Engineer: The target is a sigma factor-like helix-turn-helix DNA-binding protein from Desulfitobacteriaceae, or possibly one domain of it. The site is a mostly helical surface of nonpolar and charged residues, and the binder is an 88-residue minibinder.

Target sequence: MLSKDKVIEAMPKCLNEKEKEILSERWGLNNGIPKRIEELKEIYGITIEQLRNIERKIILYMKET

Starting binder: MSEIPLEIIEMKKERLSKDGLRYIVVIKVPKISEEEFNEAKMLATLKAALAVLDETPNIELKDWDMEGSKEEGIIYVDIKAKLKEENQ

Folding the sequences together gives this model.
Amino acid sequence: MLSKDKVIEAMPKCLNEKEKEILSERWGLNNGIPKRIEELKEIYGITIEQLRNIERKIILYMKET
Amino acid sequence: MSEIPLEIIEMKKERLSKDGLRYIVVIKVPKISEEEFNEAKMLATLKAALAVLDETPNIELKDWDMEGSKEEGIIYVDIKAKLKEENQ
């Protein structure tokens, strides 16, 4: 069963603390308001590919469990 | 805690190149608040990605984008993937 709670539960199992913070902001997990990708690049100094890597980690983790 | 019932109602697969694939996944979303719709977009993207991996297991997801209409109750997830050829 896919849910926000399951995503939050999975995050510490495959992401480090910085990656969790970035994903939480991108997916609006803290306050329901997702940050735009351009805003994340400015705040965290990441590339789009780095963000996609973080997202792929959680997707693949949830696929295998 | 209630969940947002998301239903994949269509998945279209397109070959872009010898190893490039594109999927359009159409997801039905109930009438919900703006905050819930943001959550639905995240869950729909994840649901679509998982479904695409189930459909074609030997791929790497490369990029995705989504477009949703809260009024129409539909989210489209556009996923680009690359075949992991038979590698040894």

Each design mutates the best binder so far, which we'll call the template.

Analyst: Every structure and binding effect I describe is computed, not measured.

Engineer: What is your best estimate: does Leu61→Lys strengthen, weaken or preserve binding?

Analyst: Weakens, by this estimate, so the template stays. Leu61, on the binder's third strand, rests against target Ile59 and makes a backbone hydrogen bond to target Arg56. Lysine gives up both and leans on target Leu60. A charged side chain is probably a poor substitute beside these nonpolar residues.

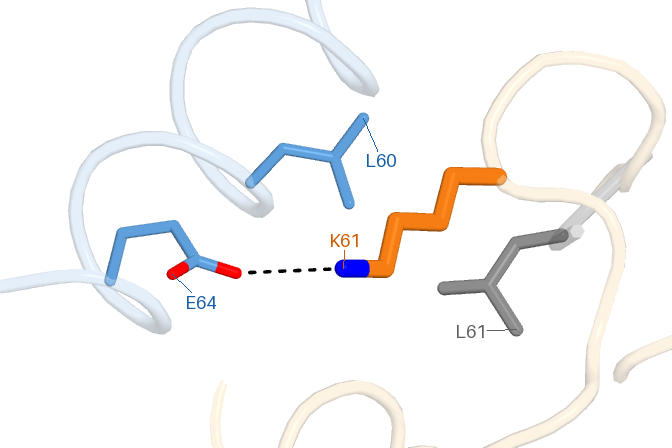
Leu61→Lys near target Leu60 and Glu64, with the old binder laid onto the new pose, the old side chain gray, the new one orange and target residues blue. Only one of the repeated predictions is pictured each time, with dashes for its possible hydrogen bonds; the text goes by what most predictions agree on, which may be fewer bonds.

Engineer: Does Leu61→Asp bring stronger binding than the template's?

Analyst: No, predicted binding weakens, and leucine stays. Aspartate keeps the backbone bond but also trades target Ile59 for Leu60. Despite some new contacts elsewhere, binder Asp63 loses its salt bridge to target Arg52. Neither charge seems to suit position 61.

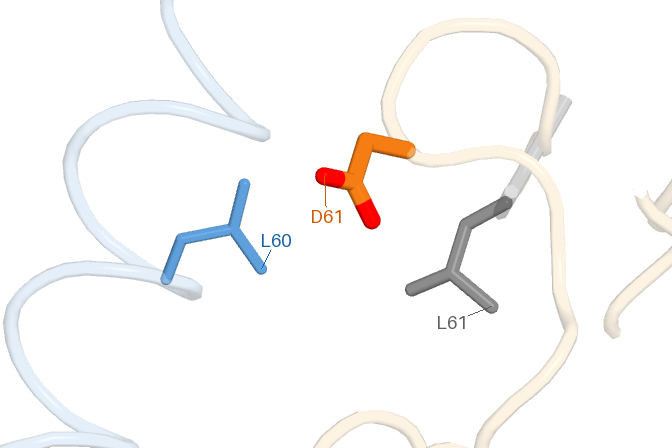
Leu61→Asp beside target Leu60, with the old binder laid onto the new pose.

Engineer: Frankly, is Leu50→Ile good or bad news for binding?

Analyst: Good news: predicted binding rises, and this becomes the template. Leu50, on the binder's first helix, touches only target Lys63. Isoleucine also reaches target Leu2 and Met62, while binder Leu43 picks up Leu2 as well. Branching closer to the backbone apparently fits this nonpolar patch better.

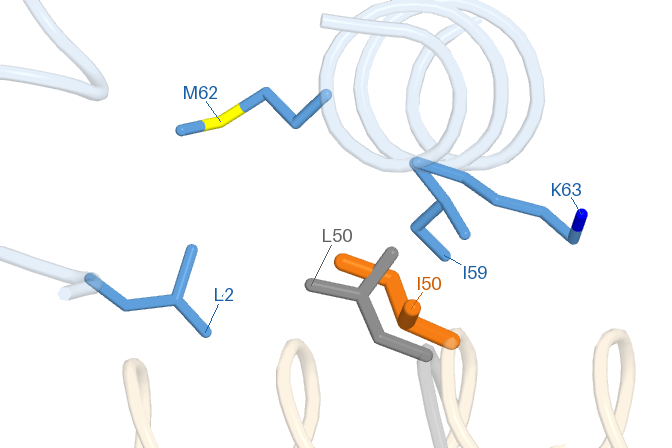
Leu50→Ile among target Leu2, Ile59, Met62 and Lys63.

Engineer: Rate Ile32→Val for its effect on binding.

Analyst: Neutral, the predictions suggest, so it isn't kept. Neither residue holds a steady contact with the target from this binder loop, which may be why trimming a carbon matters little.

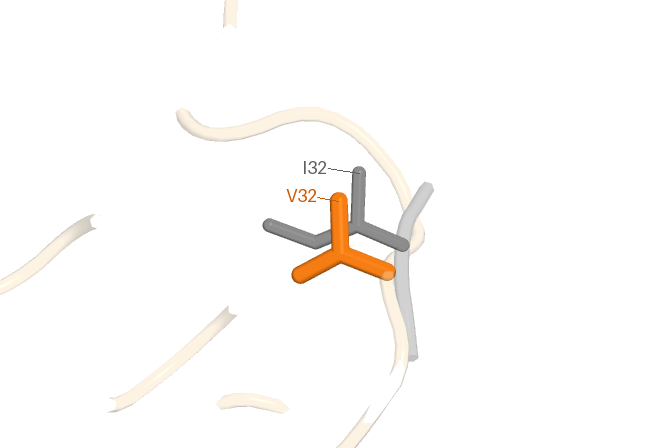
Ile32→Val, with no target residue close enough to draw.

Engineer: In your opinion, does Leu61→Tyr push affinity up or down?

Analyst: Far down, as modelled, so the template is unchanged. Tyrosine still meets target Ile59, but the backbone bond to target Arg56 goes. Binder Trp64 also loses its backbone bond to target Arg52 and its packing against Arg56. I infer that the bulky ring unsettles the strand, so touching Ile59 is not enough.

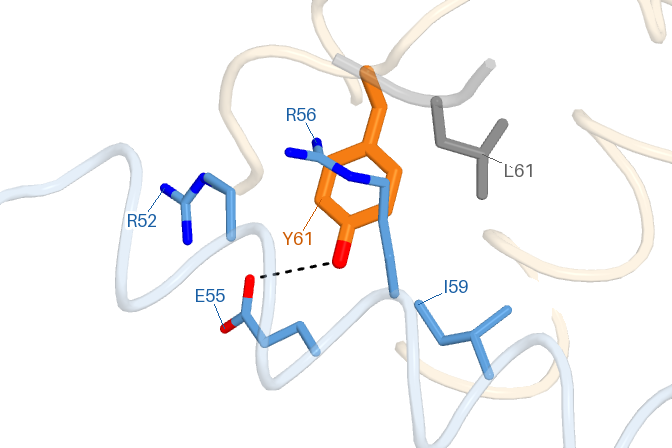
Leu61→Tyr with target Arg52, Glu55, Arg56 and Ile59.

Engineer: With Asp63→Phe, would you call the result a stronger or weaker binder?

Analyst: Weaker, by prediction, so aspartate stays. On the binder's third strand, Asp63 forms a salt bridge with target Arg52. Phenylalanine can lie against that arginine but cannot pair with its charge, which seems the more valuable interaction.

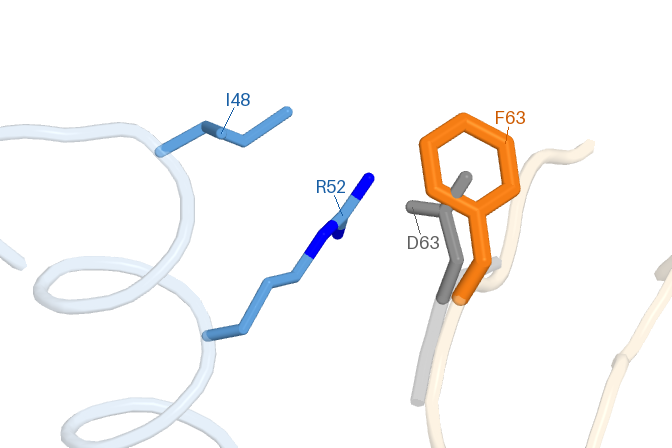
Asp63→Phe near target Ile48 and Arg52.

Engineer: Would you estimate that Leu46→Glu strengthens, weakens or preserves binding?

Analyst: Weakens it greatly, by this estimate, and it is dropped. From the binder's first helix, Leu46 nestles among target Leu2, Ile59 and Met62. Glutamate retains only Leu2, and binder Leu61 and Trp64 both come away from target Ile59. The likely cost is burying a charge in a greasy patch.

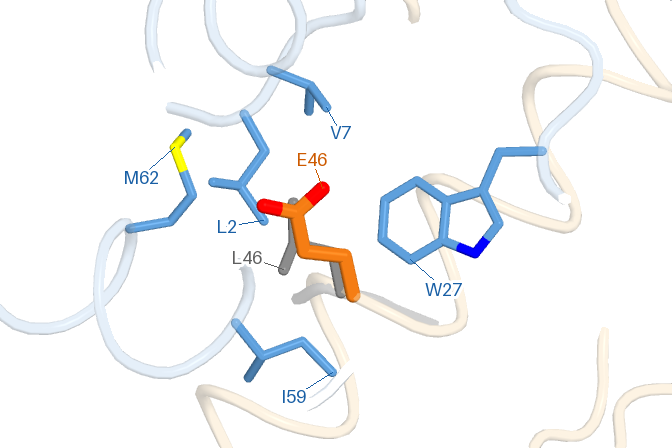
Leu46→Glu among target Leu2, Val7, Trp27, Ile59 and Met62.

Engineer: Do Leu43→Gln and Ala49→Met together give stronger binding than the template's?

Analyst: No, computed binding weakens sharply, and neither is kept. In the template's first helix, Leu43 contacts target Leu2 and Ser3, and Ala49 contacts target Ile59. The mutant can't be placed reliably on the target, so its contacts are unknown. Added polarity at 43, crowding at 49, or both could be responsible.

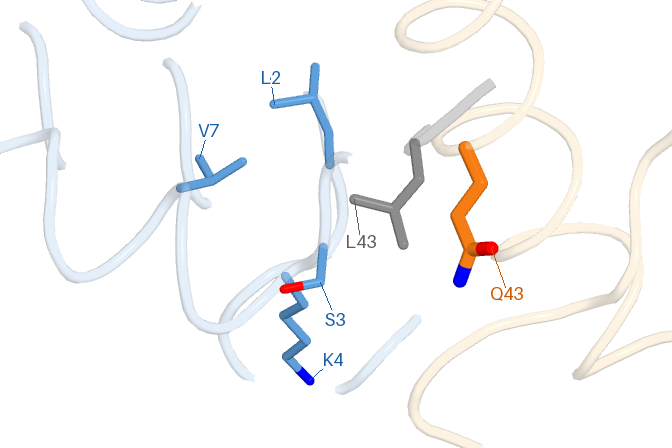
Leu43→Gln with target Leu2, Ser3, Lys4 and Val7.

Engineer: Is the pair Asn38→Val and Lys41→Trp good or bad news?

Analyst: Good news: modelled binding rises, and both enter the template. On the binder's first helix, Asn38 only grazes target Gly32, whereas valine sits against target Pro34. Position 41 has no stable target contact before or after. Binder Met42 gains target Val7 and Leu29, while binder Leu46 exchanges target Leu2 and Met62 for Trp27. Better nonpolar packing is plausible, but neither mutation can be credited alone.

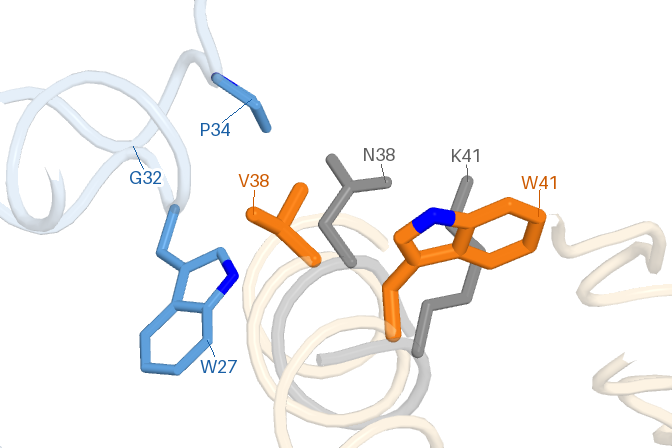
Asn38→Val and Lys41→Trp with target Trp27, Gly32 and Pro34.

Engineer: How would you rate Asp54→Asn?

Analyst: Most likely neutral, going by the prediction, so the template stands. Asp54, on the binder's first helix, has a salt bridge to target Lys63, which asparagine merely brushes. That charge pair appears to contribute little.

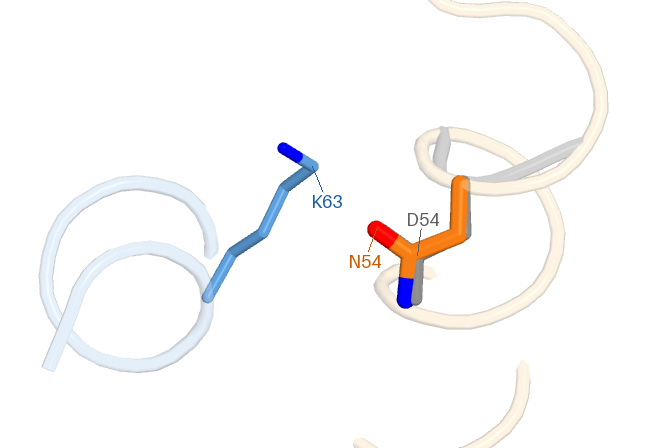
Asp54→Asn beside target Lys63.

Engineer: Do you think Glu3→Val moves affinity up or down?

Analyst: Neither direction, as computed, and glutamate stays. Both side chains touch target Met1 from a loop at the binder's start, so that contact doesn't seem to depend on charge.

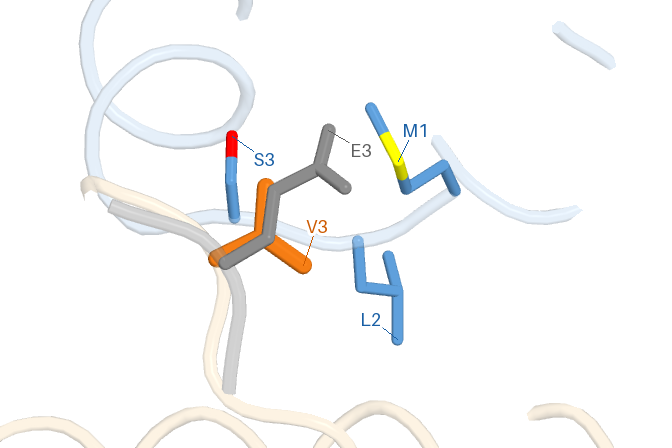
Glu3→Val near target Met1, Leu2 and Ser3.

Engineer: If Ile50→Leu were made, would the binder be stronger or weaker?

Analyst: Weaker, in the predictions, so isoleucine remains. Going back to leucine preserves contact with target Leu2 and Lys63 but gives up Met62. Binder Met42 also loses target Val7, and binder Leu46 loses target Ile59. As the two residues are isomers, this points to shape.

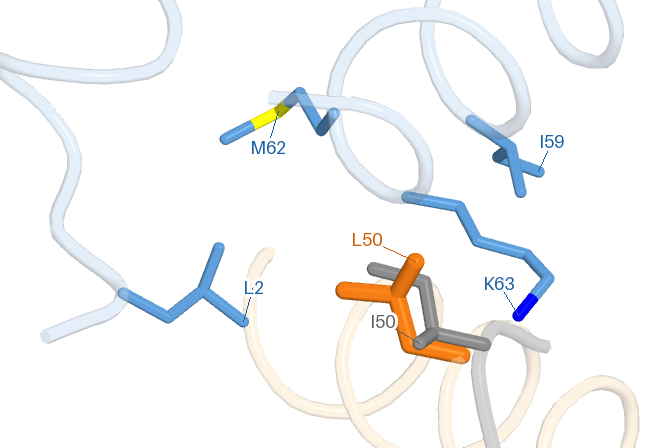
Ile50→Leu among target Leu2, Ile59, Met62 and Lys63.

Engineer: Your best estimate for Met1→Ser: does it strengthen, weaken or preserve binding?

Analyst: Strengthens, by this estimate, and it joins the template. The binder's first residue only skims target Asp5 in either form, so the contacts don't explain the gain.

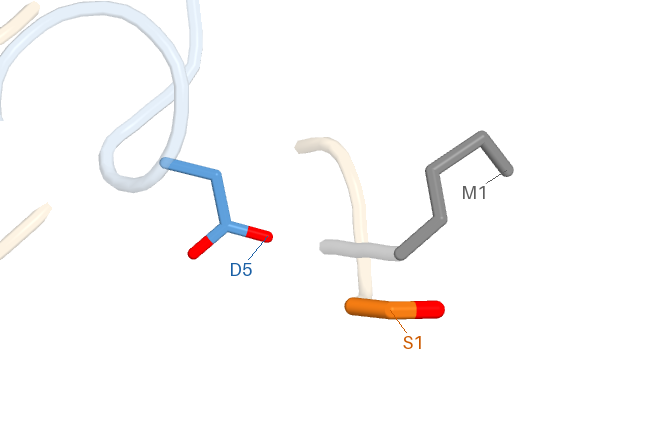
Binder Met1→Ser near target Asp5.

Engineer: Does Ala49→Asn produce stronger binding than the template's?

Analyst: Yes, stronger binding is predicted, and it is carried forward. Asparagine touches target Ile59 from the first helix, as alanine does. The changes lie around target Arg56, which loses a salt bridge with binder Glu60 but gains packing from binder Leu61 and a backbone hydrogen bond from binder Lys62. The benefit may come indirectly, through a better-seated strand.

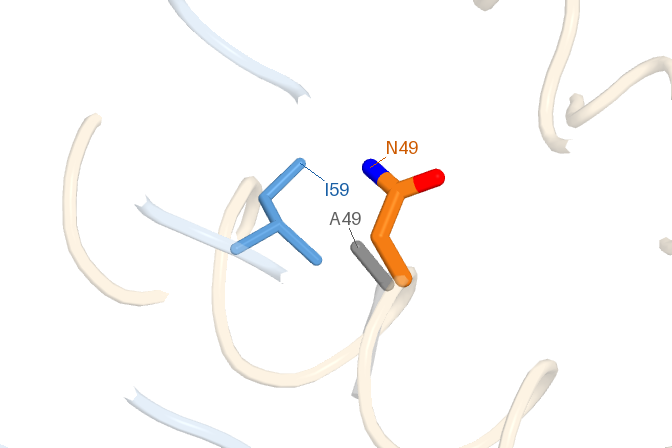
Ala49→Asn beside target Ile59.

Engineer: Plainly, are Glu39→Asp and Leu53→Arg together good or bad news?

Analyst: Bad news: predicted binding suffers heavily, and both are discarded. On the template's first helix, Glu39 lies against target Lys4, and Leu53 against target Lys63. No dependable bound arrangement emerges for the mutant. Arginine might repel Lys63, or the shorter aspartate might miss Lys4, but their effects can't be separated.

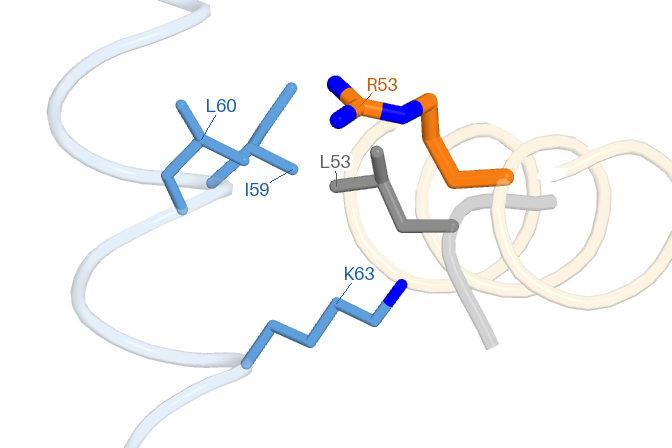
Leu53→Arg with target Ile59, Leu60 and Lys63.

Engineer: Rate Ile50→Pro as a change to binding.

Analyst: Very harmful, by prediction, so the template holds. Binder Ile50 contacts target Leu2, Met62 and Lys63, while the proline design's position on the target is uncertain. Proline lacks the backbone hydrogen that a helix uses for bonding, so it probably distorts this one.

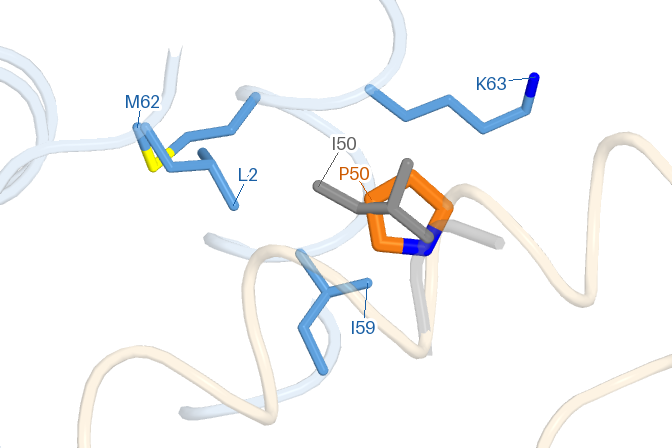
Ile50→Pro laid onto the earlier design's pose, with target Leu2, Ile59, Met62 and Lys63.

Engineer: On the current template, does Leu46→Glu push affinity up or down?

Analyst: Steeply down, as modelled, and leucine stays. Binder Leu46 now rests on target Trp27 and Ile59, and with glutamate no trustworthy complex is predicted. As on the earlier template, this nonpolar surface appears to reject the charge.

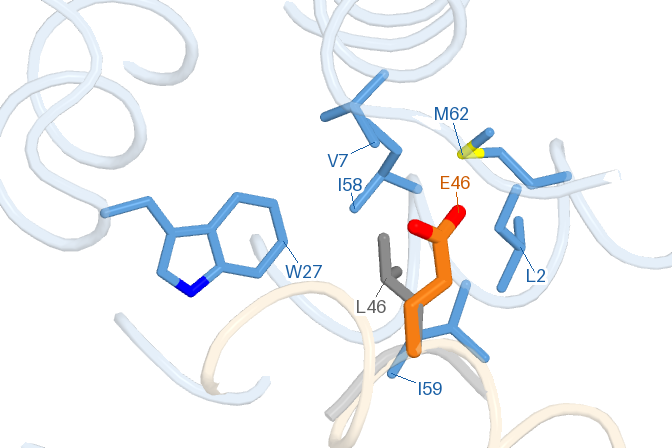
Leu46→Glu laid onto the earlier design's pose, with target Leu2, Val7, Trp27, Ile58, Ile59 and Met62.

Engineer: Which design is best overall?

Analyst: The one carrying Met1→Ser, Asn38→Val, Lys41→Trp, Ala49→Asn and Leu50→Ile. It is predicted to bind far better than the starting binder, with a confidently modelled interface.

Final binder: SSEIPLEIIEMKKERLSKDGLRYIVVIKVPKISEEEFVEAWMLATLKANIAVLDETPNIELKDWDMEGSKEEGIIYVDIKAKLKEENQ

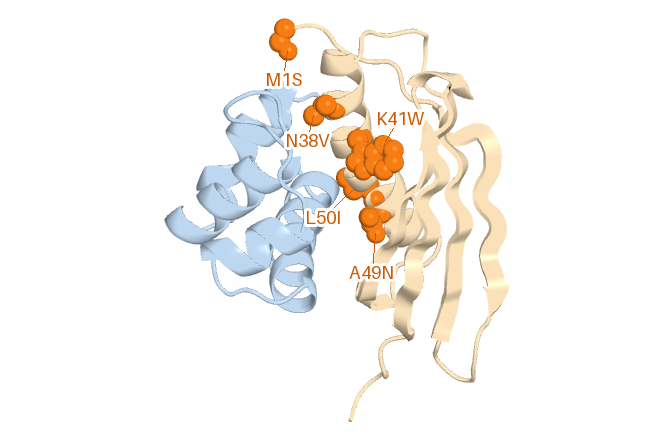
The whole final complex, with the target pale blue, the binder pale orange and the side chains that differ from the start as orange spheres.

Engineer: So what does this target want from a binder?

Analyst: The predictions favor a helix with a largely nonpolar face. Binder Met42, Leu43, Leu46 and Ile50 cover target Leu2, Val7, Trp27, Leu29, Ile59 and Met62, with isoleucine preferred over leucine at 50. Binder Val38 extends that face to target Pro34, though its benefit is seen only together with Trp41. Asparagine at binder position 49 and serine at 1 are also favored, for less certain reasons.

Alongside the helix, they favor a strand that makes backbone hydrogen bonds to target Arg52 and Arg56. On the binder, that means leucine at 61, aspartate at 63 to pair with Arg52, and Trp64 lying across the target helix, although no mutation tests that tryptophan.

They argue against glutamate at binder position 46, proline at 50, a charge or a tyrosine ring at 61, and phenylalanine at 63. The pairs Gln43 with Met49 and Asp39 with Arg53 are also strongly disfavored. Binder positions 3, 32 and 54 tolerate the substitutions tried, with no predicted gain.